The surface that this binder covers on arsenate reductase from Pseudomonadota centres on a helix bearing small nonpolar side chains, mostly alanines. Neighbouring loops add leucines and a rim of polar groups. The binder is a 69-residue minibinder that lays two helices against this patch. All structures and outcomes here are computed predictions, untested by experiment.

Target sequence: MHQRKEEVLFIRIYHNPRCSKSRATLALIEEAGLQAQVIEYLKTPLDSAALAVDLAATGLPLRDLLRTGEPEYQALHLDNPALSDEALLAAIVAQPILLNRPIVVTQKGARLCRPPELVAEILP

Starting binder: SNELAKALIPLIIAAIQPLIKAIKQYRKIKKSGEESKEAKEELKEILEMIKTYIKIIKNLIKELINALQ

Predicted complex (target, then binder):
Amino acid sequence: MHQRKEEVLFIRIYHNPRCSKSRATLALIEEAGLQAQVIEYLKTPLDSAALAVDLAATGLPLRDLLRTGEPEYQALHLDNPALSDEALLAAIVAQPILLNRPIVVTQKGARLCRPPELVAEILP
Amino acid sequence: SNELAKALIPLIIAAIQPLIKAIKQYRKIKKSGEESKEAKEELKEILEMIKTYIKIIKNLIKELINALQ
Repeated sequence: MHQRKEEVLFIRIYHNPRCSKSRATLALIEEAGLQAQVIEYLKTPLDSAALAVDLAATGLPLRDLLRTGEPEYQALHLDNPALSDEALLAAIVAQPILLNRPIVVTQKGARLCRPPELVAEILP
Repeated sequence: SNELAKALIPLIIAAIQPLIKAIKQYRKIKKSGEESKEAKEELKEILEMIKTYIKIIKNLIKELINALQ
């Protein structure tokens, strides 16, 4: 009999309710009969250590997870390619609007769900 | 370089704000005198966040020093 340790379910979504893709992704999770821990990252302090792990799990370069069209991107000079990943993470923690969304994390991995249907790849 | 140092200074300043906010919340709970299990757990979580913010700021300062050399 196999142990079921890999089936401890968690689903975390970095969610912006004003973003249509974020709403659609959360709806897909709920339509699958699943419940997500919703992180409204614009309203609650970010756990930067957990964020770093979750963003790394996407497999995307950190720069691909930045919203370059936000005024804060320019104000913090984030286009400077010499900035380290640690500096970019610090910028996201200081100015959470910079984080692209939605990002979903499960025990199967993490995805930037643009389009929202990518979430299906990591649902239990 | 000068351009890297220019980018790091406002970033360091911006990163201090979440640290201050976490410290204020920690002190608020301590000042309340609440000793419930939930309050003790919240204090531990906030302390871990404070430690993480300090580490981020320390690393940014290290990058700034390196950029000035």

On the binder's first helix, L4, A7 and L8 meet the target loop holding H77, A82 and L83, while L11 and P18 rest on the target helix. On the second, Y53, I56 and L60 cover target V93, A90 and A87. Binder E3, Y53 and E63 form hydrogen bonds to target N80, L46 and S84, respectively. Each candidate is made from the incumbent, the best design so far, and judged against it. All substitutions are in the binder.

## Candidate 1: position 60

Substituting L to Y at position 60, on the second helix, is predicted to diminish binding greatly. The leucine rests on target A87 and A90, whereas the tyrosine variant cannot be placed reliably. Alanines let helices approach closely, probably leaving too little room for a ring.

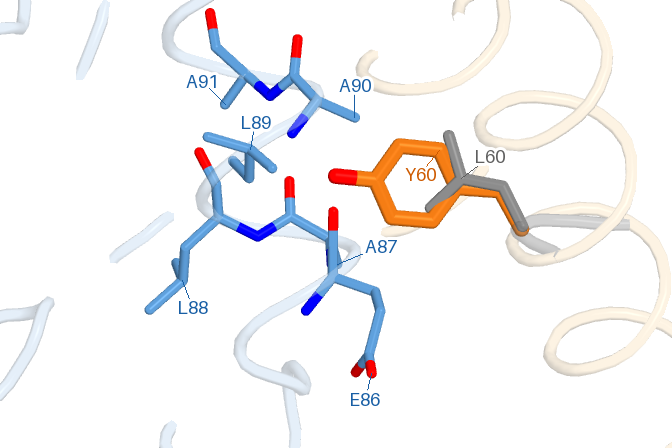
L to Y at position 60, overlaid on the earlier pose, with the old side chain gray, the new one orange and target residues, including A87 and A90, blue. Here and below, any dashes link polar atoms that lie close in one sampled model; the description keeps to bonds found in a majority of the models.

## Candidate 2: position 7

On the first helix, A to K at position 7 sharply diminishes predicted binding. The alanine's methyl group lies against target H77. With lysine no dependable arrangement emerges, suggesting that a long, charged chain fits poorly beside this loop.

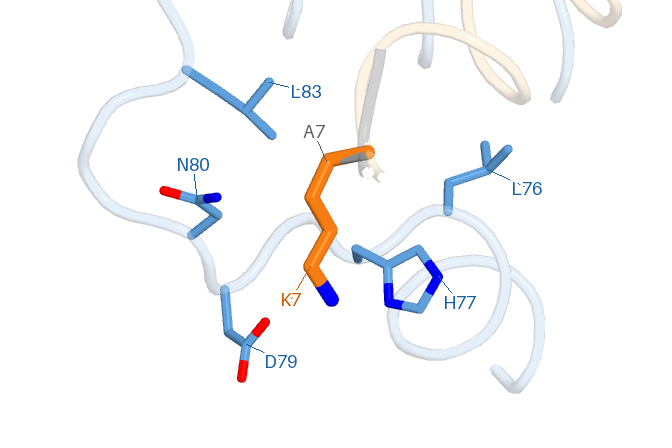
A to K at position 7, overlaid on the earlier pose near target H77 and L83.

## Candidate 3: position 49

Changing M to L at position 49, on the second helix, leaves predicted binding about the same. Methionine grazes target P45 and L46, while leucine settles against P45, and binder N59 gains a hydrogen bond to target E86. These contacts bring no clear advantage, so methionine stays.

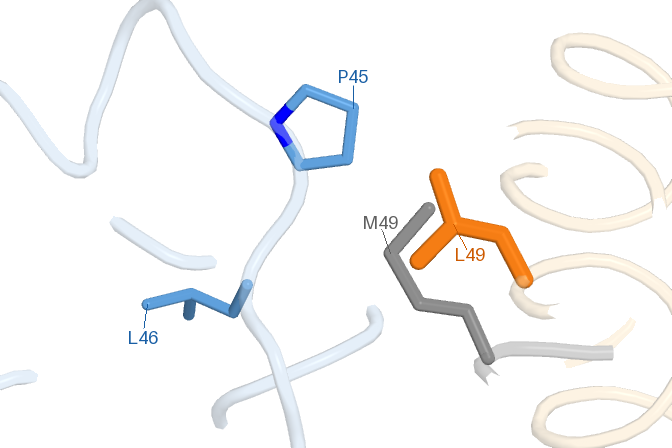
M to L at position 49, beside target P45 and L46.

## Candidate 4: position 8

Binding is predicted to diminish steeply with L to T at position 8. This first-helix leucine meets target L83, and without it the binder's placement becomes uncertain. The shorter, more polar threonine probably cannot maintain that hydrophobic contact.

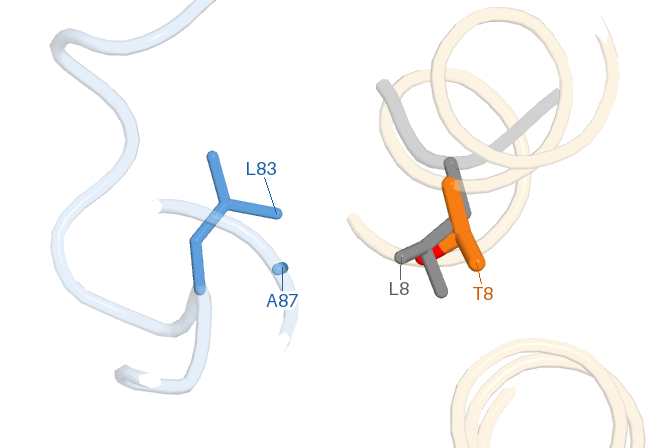
L to T at position 8, with target L83 and A87.

## Candidate 5: position 49

The substitution M to F at position 49 is predicted to diminish binding severely. Methionine only brushes target P45 and L46, yet phenylalanine leaves no convincing complex. A rigid ring may not fit where methionine and leucine both do.

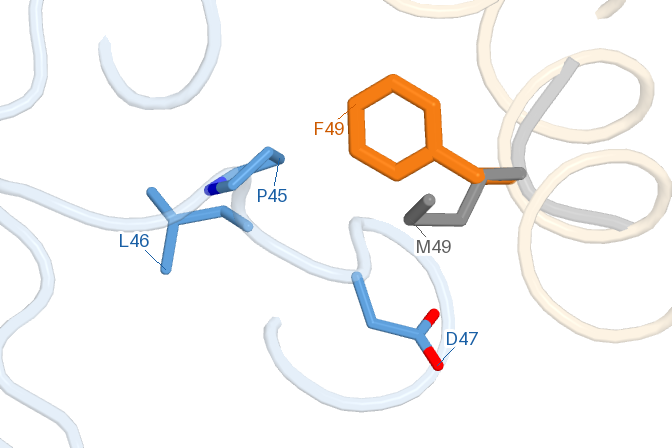
M to F at position 49, overlaid on the earlier pose near target P45, L46 and D47.

## Candidate 6: position 15

With A to F at position 15, predicted binding is greatly diminished. The first-helix alanine lies just within reach of target A94, and the variant has no well-defined docking position. A light contact need not imply a cavity large enough for phenylalanine.

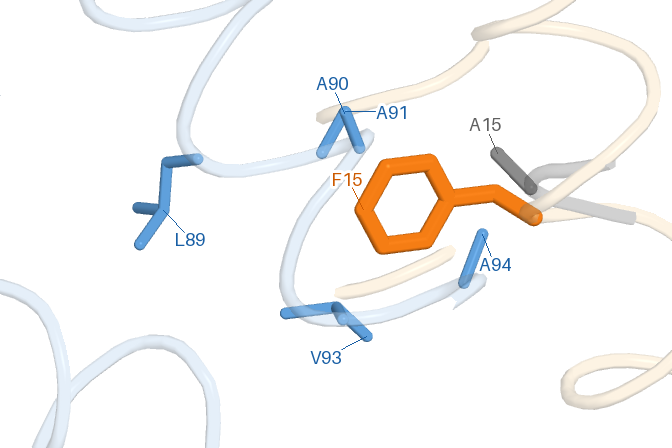
A to F at position 15, overlaid on the earlier pose near target A90 and A94.

## Candidate 7: position 4

Substituting L to N at position 4 is predicted to diminish binding. Near the start of the first helix, leucine covers target A82 and L83. Asparagine leaves the binding geometry in doubt, plausibly because its amide is a poor partner for nonpolar side chains.

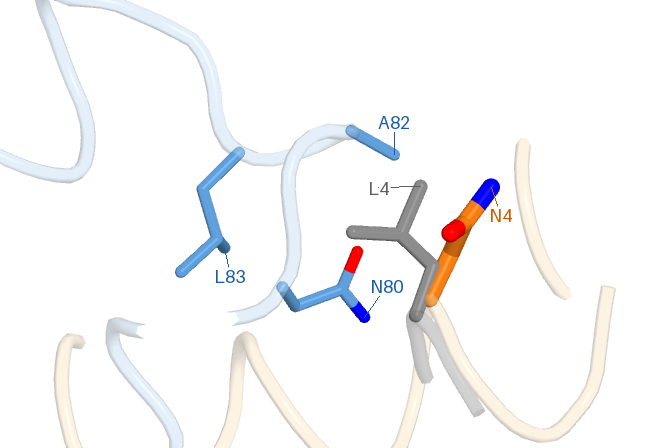
L to N at position 4, overlaid on the earlier pose near target A82 and L83.

## Candidate 8: position 56

On the second helix, I to Y at position 56 strongly diminishes predicted binding. Isoleucine sits on target A90, while tyrosine yields no reliable complex. As at binder position 60, one turn away, crowding against the target helix is a likely cause.

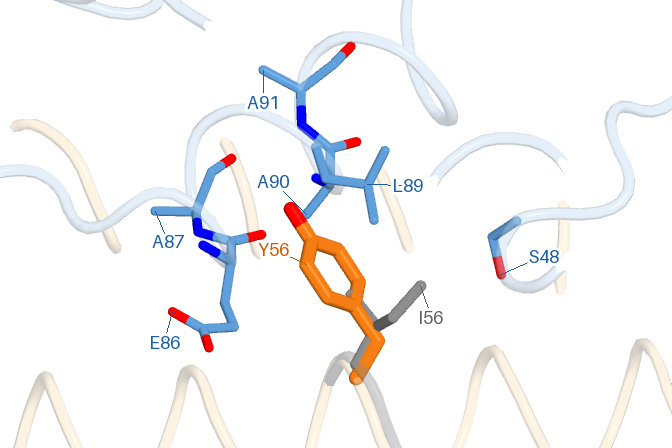
I to Y at position 56, overlaid on the earlier pose near target E86, L89 and A90.

## Candidate 9: positions 11 and 15

Together, L to I at position 11 and A to V at position 15 are predicted to boost binding greatly. Binder L11 touched target A87 and A91, whereas I11 nestles among target L76, L78, L83, A90 and A91. Binder V15 exchanges a faint contact with target A94 for packing against A90, and binder N59 gains a hydrogen bond to target E86.

The compact, branched side chains appear to seat the first helix better, although neither can be credited alone. Both pass into the new incumbent.

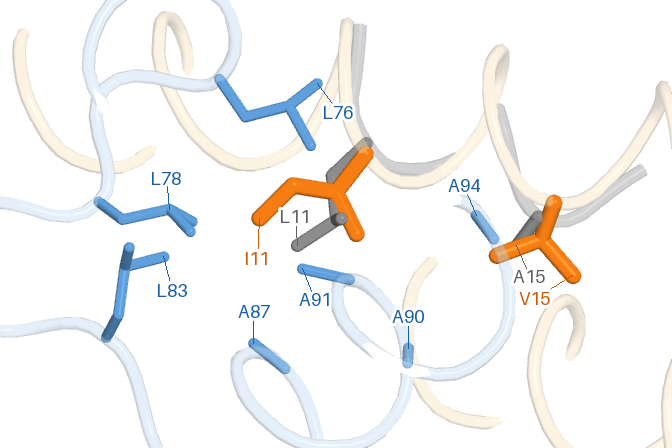
L to I at position 11 and A to V at position 15, with target L76, L78, L83 and A90.

## Candidate 10: position 59

Predicted binding is essentially unchanged by N to A at position 59. This second-helix asparagine lies against target E86 and hydrogen-bonds to it, while alanine hardly reaches it. The bond may be worth little because water can satisfy the same groups. The incumbent keeps asparagine.

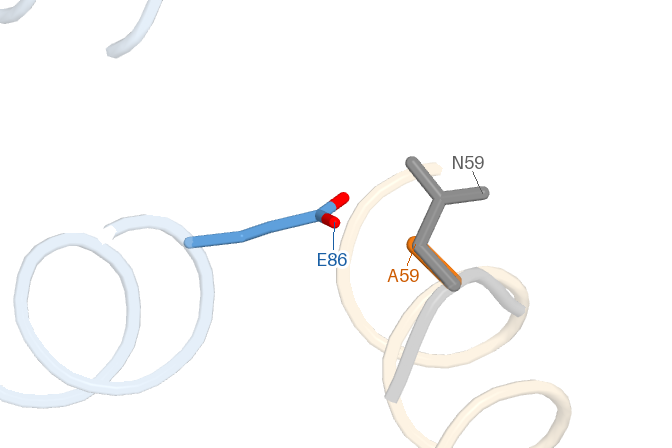
N to A at position 59, beside target E86.

## Candidate 11: position 60

Changing L to T at position 60 is predicted to diminish binding sharply. Packing against target A87 and A90 dwindles to a glancing touch on A90. Binder I56 gains contact with target V93, but binder N59 loses its hold on target E86. Taken with the tyrosine result, this suggests a need for a medium-sized nonpolar side chain.

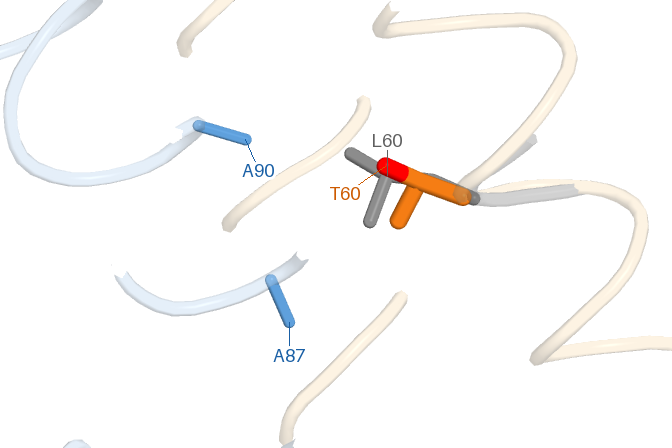
L to T at position 60, with target A87 and A90.

## Candidate 12: position 18

On the first helix, P to R at position 18 is predicted to boost binding. The incumbent's proline only skims target A94. Arginine lies along target A94 and P96 and hydrogen-bonds to the A94 backbone, while binder P10 gains contact with target L76. Carbonyls near a helix end often have room for a donor, and removing proline may also regularize the binder's helix. This candidate becomes the incumbent.

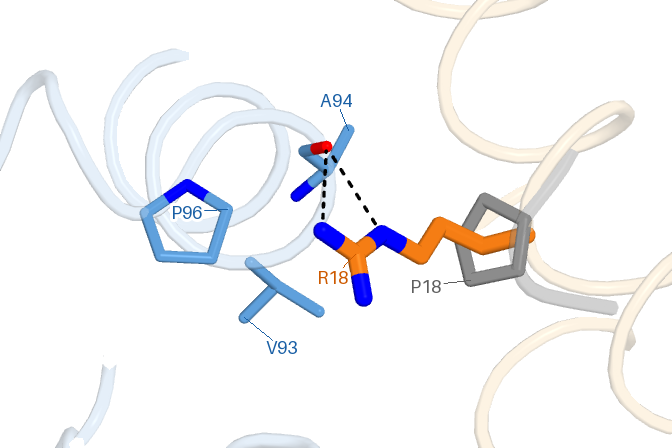
P to R at position 18, with target V93, A94 and P96.

## Candidate 13: position 11

Predicted binding diminishes drastically with I to F at position 11. Isoleucine fits between target L76, L78, L83, A90 and A91, but the phenylalanine variant cannot be positioned with confidence. Both side chains are hydrophobic, so size and shape probably make the difference.

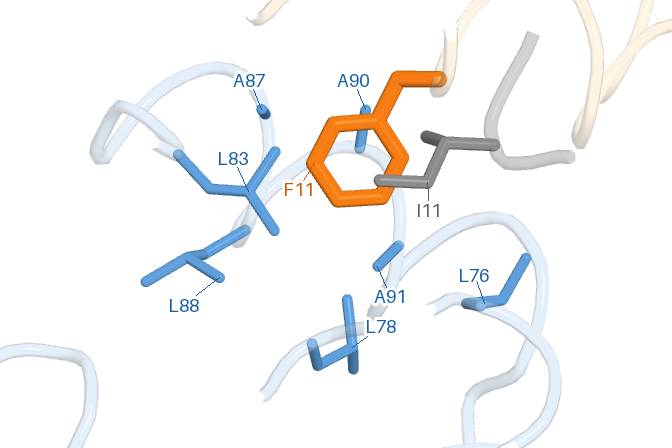
I to F at position 11, among target L76, L78, L83 and A91.

## Candidate 14: position 52

The substitution T to Q at position 52 is predicted to boost binding. From the second helix, threonine scarcely reaches target S48. Glutamine lies against target D47 and S48 and hydrogen-bonds to the backbone of L46 and S48. Its extra length seems to bring a polar group within range of this rim, and it is carried forward.

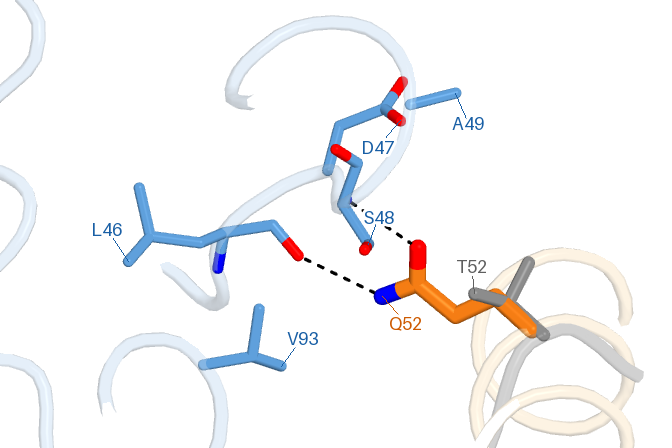
T to Q at position 52, with target L46, D47 and S48.

## Candidate 15: position 49

Made in the present incumbent, M to L at position 49 is predicted to boost binding. Leucine again firms up a marginal contact with target P45. Nearby, binder Q52 gains hydrogen bonds to target D47 and S48, giving up its bond to the L46 backbone and its packing on S48.

The same substitution was neutral earlier, so its value may depend on Q52, although other positions have also changed. Leucine joins the incumbent.

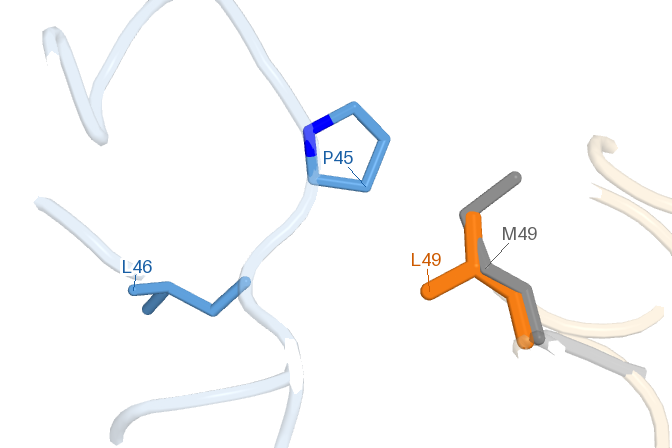
M to L at position 49, next to target P45 and L46.

## Candidate 16: position 3

With E to I at position 3, binding is predicted to diminish greatly. At the tip of the first helix, a backbone hydrogen bond with target N80 gives way to packing against target L76. Isoleucine has the same backbone groups, so the loss suggests that the binder shifts to a less favorable seat.

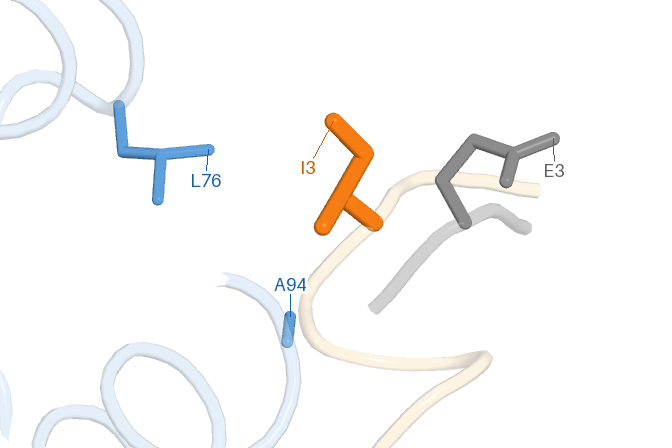
E to I at position 3, with the old binder overlaid on the new pose and target L76 and A94 shown.

## Candidate 17: position 52

Substituting Q to Y at position 52 severely diminishes predicted binding. Tyrosine leans on target S48 and V93 but forfeits glutamine's hydrogen bonds to D47 and S48. Ring packing apparently cannot replace a well-placed amide at this polar edge.

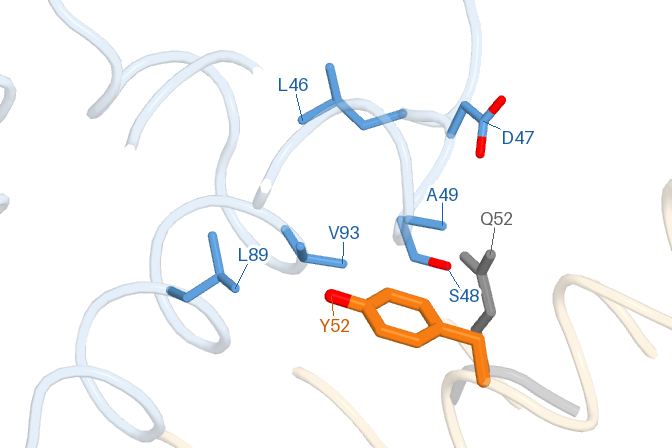
Q to Y at position 52, with target D47, S48 and V93.

## Candidate 18: position 63

Late in the second helix, E to I at position 63 is predicted to diminish binding steeply. Glutamate hydrogen-bonds to target S84 despite the nearby negative charge of target E86. Isoleucine removes both the bonding group and the repulsion, and no trustworthy complex results. The polar contact may outweigh its electrostatic cost.

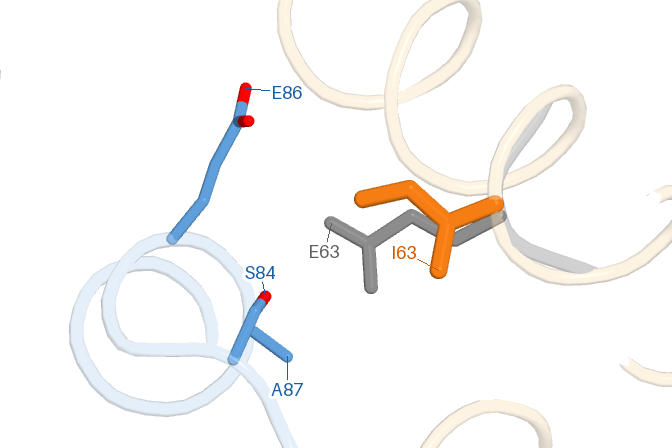
E to I at position 63, overlaid on the earlier pose near target S84 and E86.

## Candidate 19: position 6

Changing K to Q at position 6 makes little difference to predicted binding. Either side chain merely grazes target H77 from the first helix, so the charge seems unimportant. Lysine is retained.

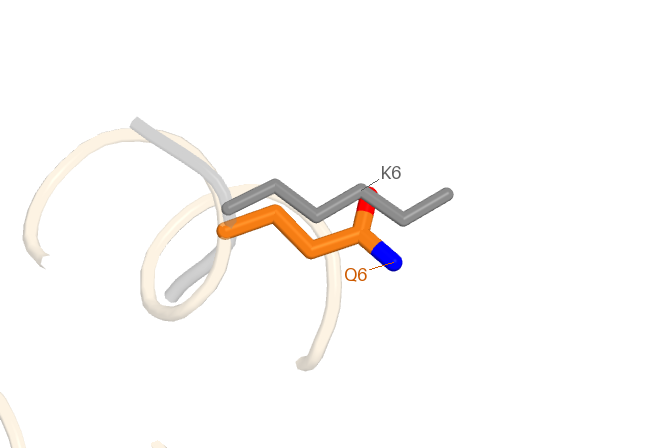
K to Q at position 6, with no target residue near enough to be drawn.

## What the predictions favor

The best design overall is candidate 15, which carries I11, V15, R18, L49 and Q52 and is predicted to bind far better than the starting binder.

Final binder: SNELAKALIPIIIAVIQRLIKAIKQYRKIKKSGEESKEAKEELKEILELIKQYIKIIKNLIKELINALQ

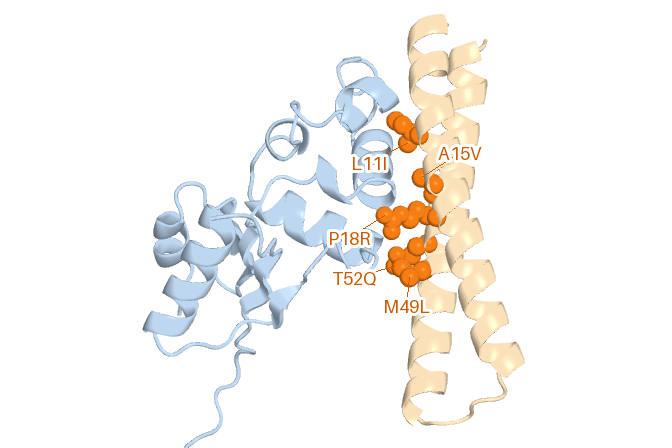
The final complex, with the target pale blue, the binder pale orange and the side chains that differ from the start as orange spheres.

The predictions favor a closely fitted aliphatic core. Binder L4, A7 and L8 cover the target loop around L83, I11 reaches into the target's leucine cluster, and V15, I56 and L60 surround target A90. Binder Y53 rests on target V93, though its contribution is untested.

At the rim, they favor long polar side chains that reach hydrogen-bond partners: binder R18 for the backbone of target A94, Q52 for target D47 and S48, and E63 for target S84. They also favor keeping binder E3 by target N80 and, with the other substitutions in place, binder L49 against target P45. Binder positions 6 and 59 appear more forgiving.

The predictions argue against the aromatic rings tried at binder positions 11, 15, 49, 52, 56 and 60, small polar replacements for the leucines at 4, 8 and 60, lysine at 7, and isoleucine in place of the glutamates at 3 and 63.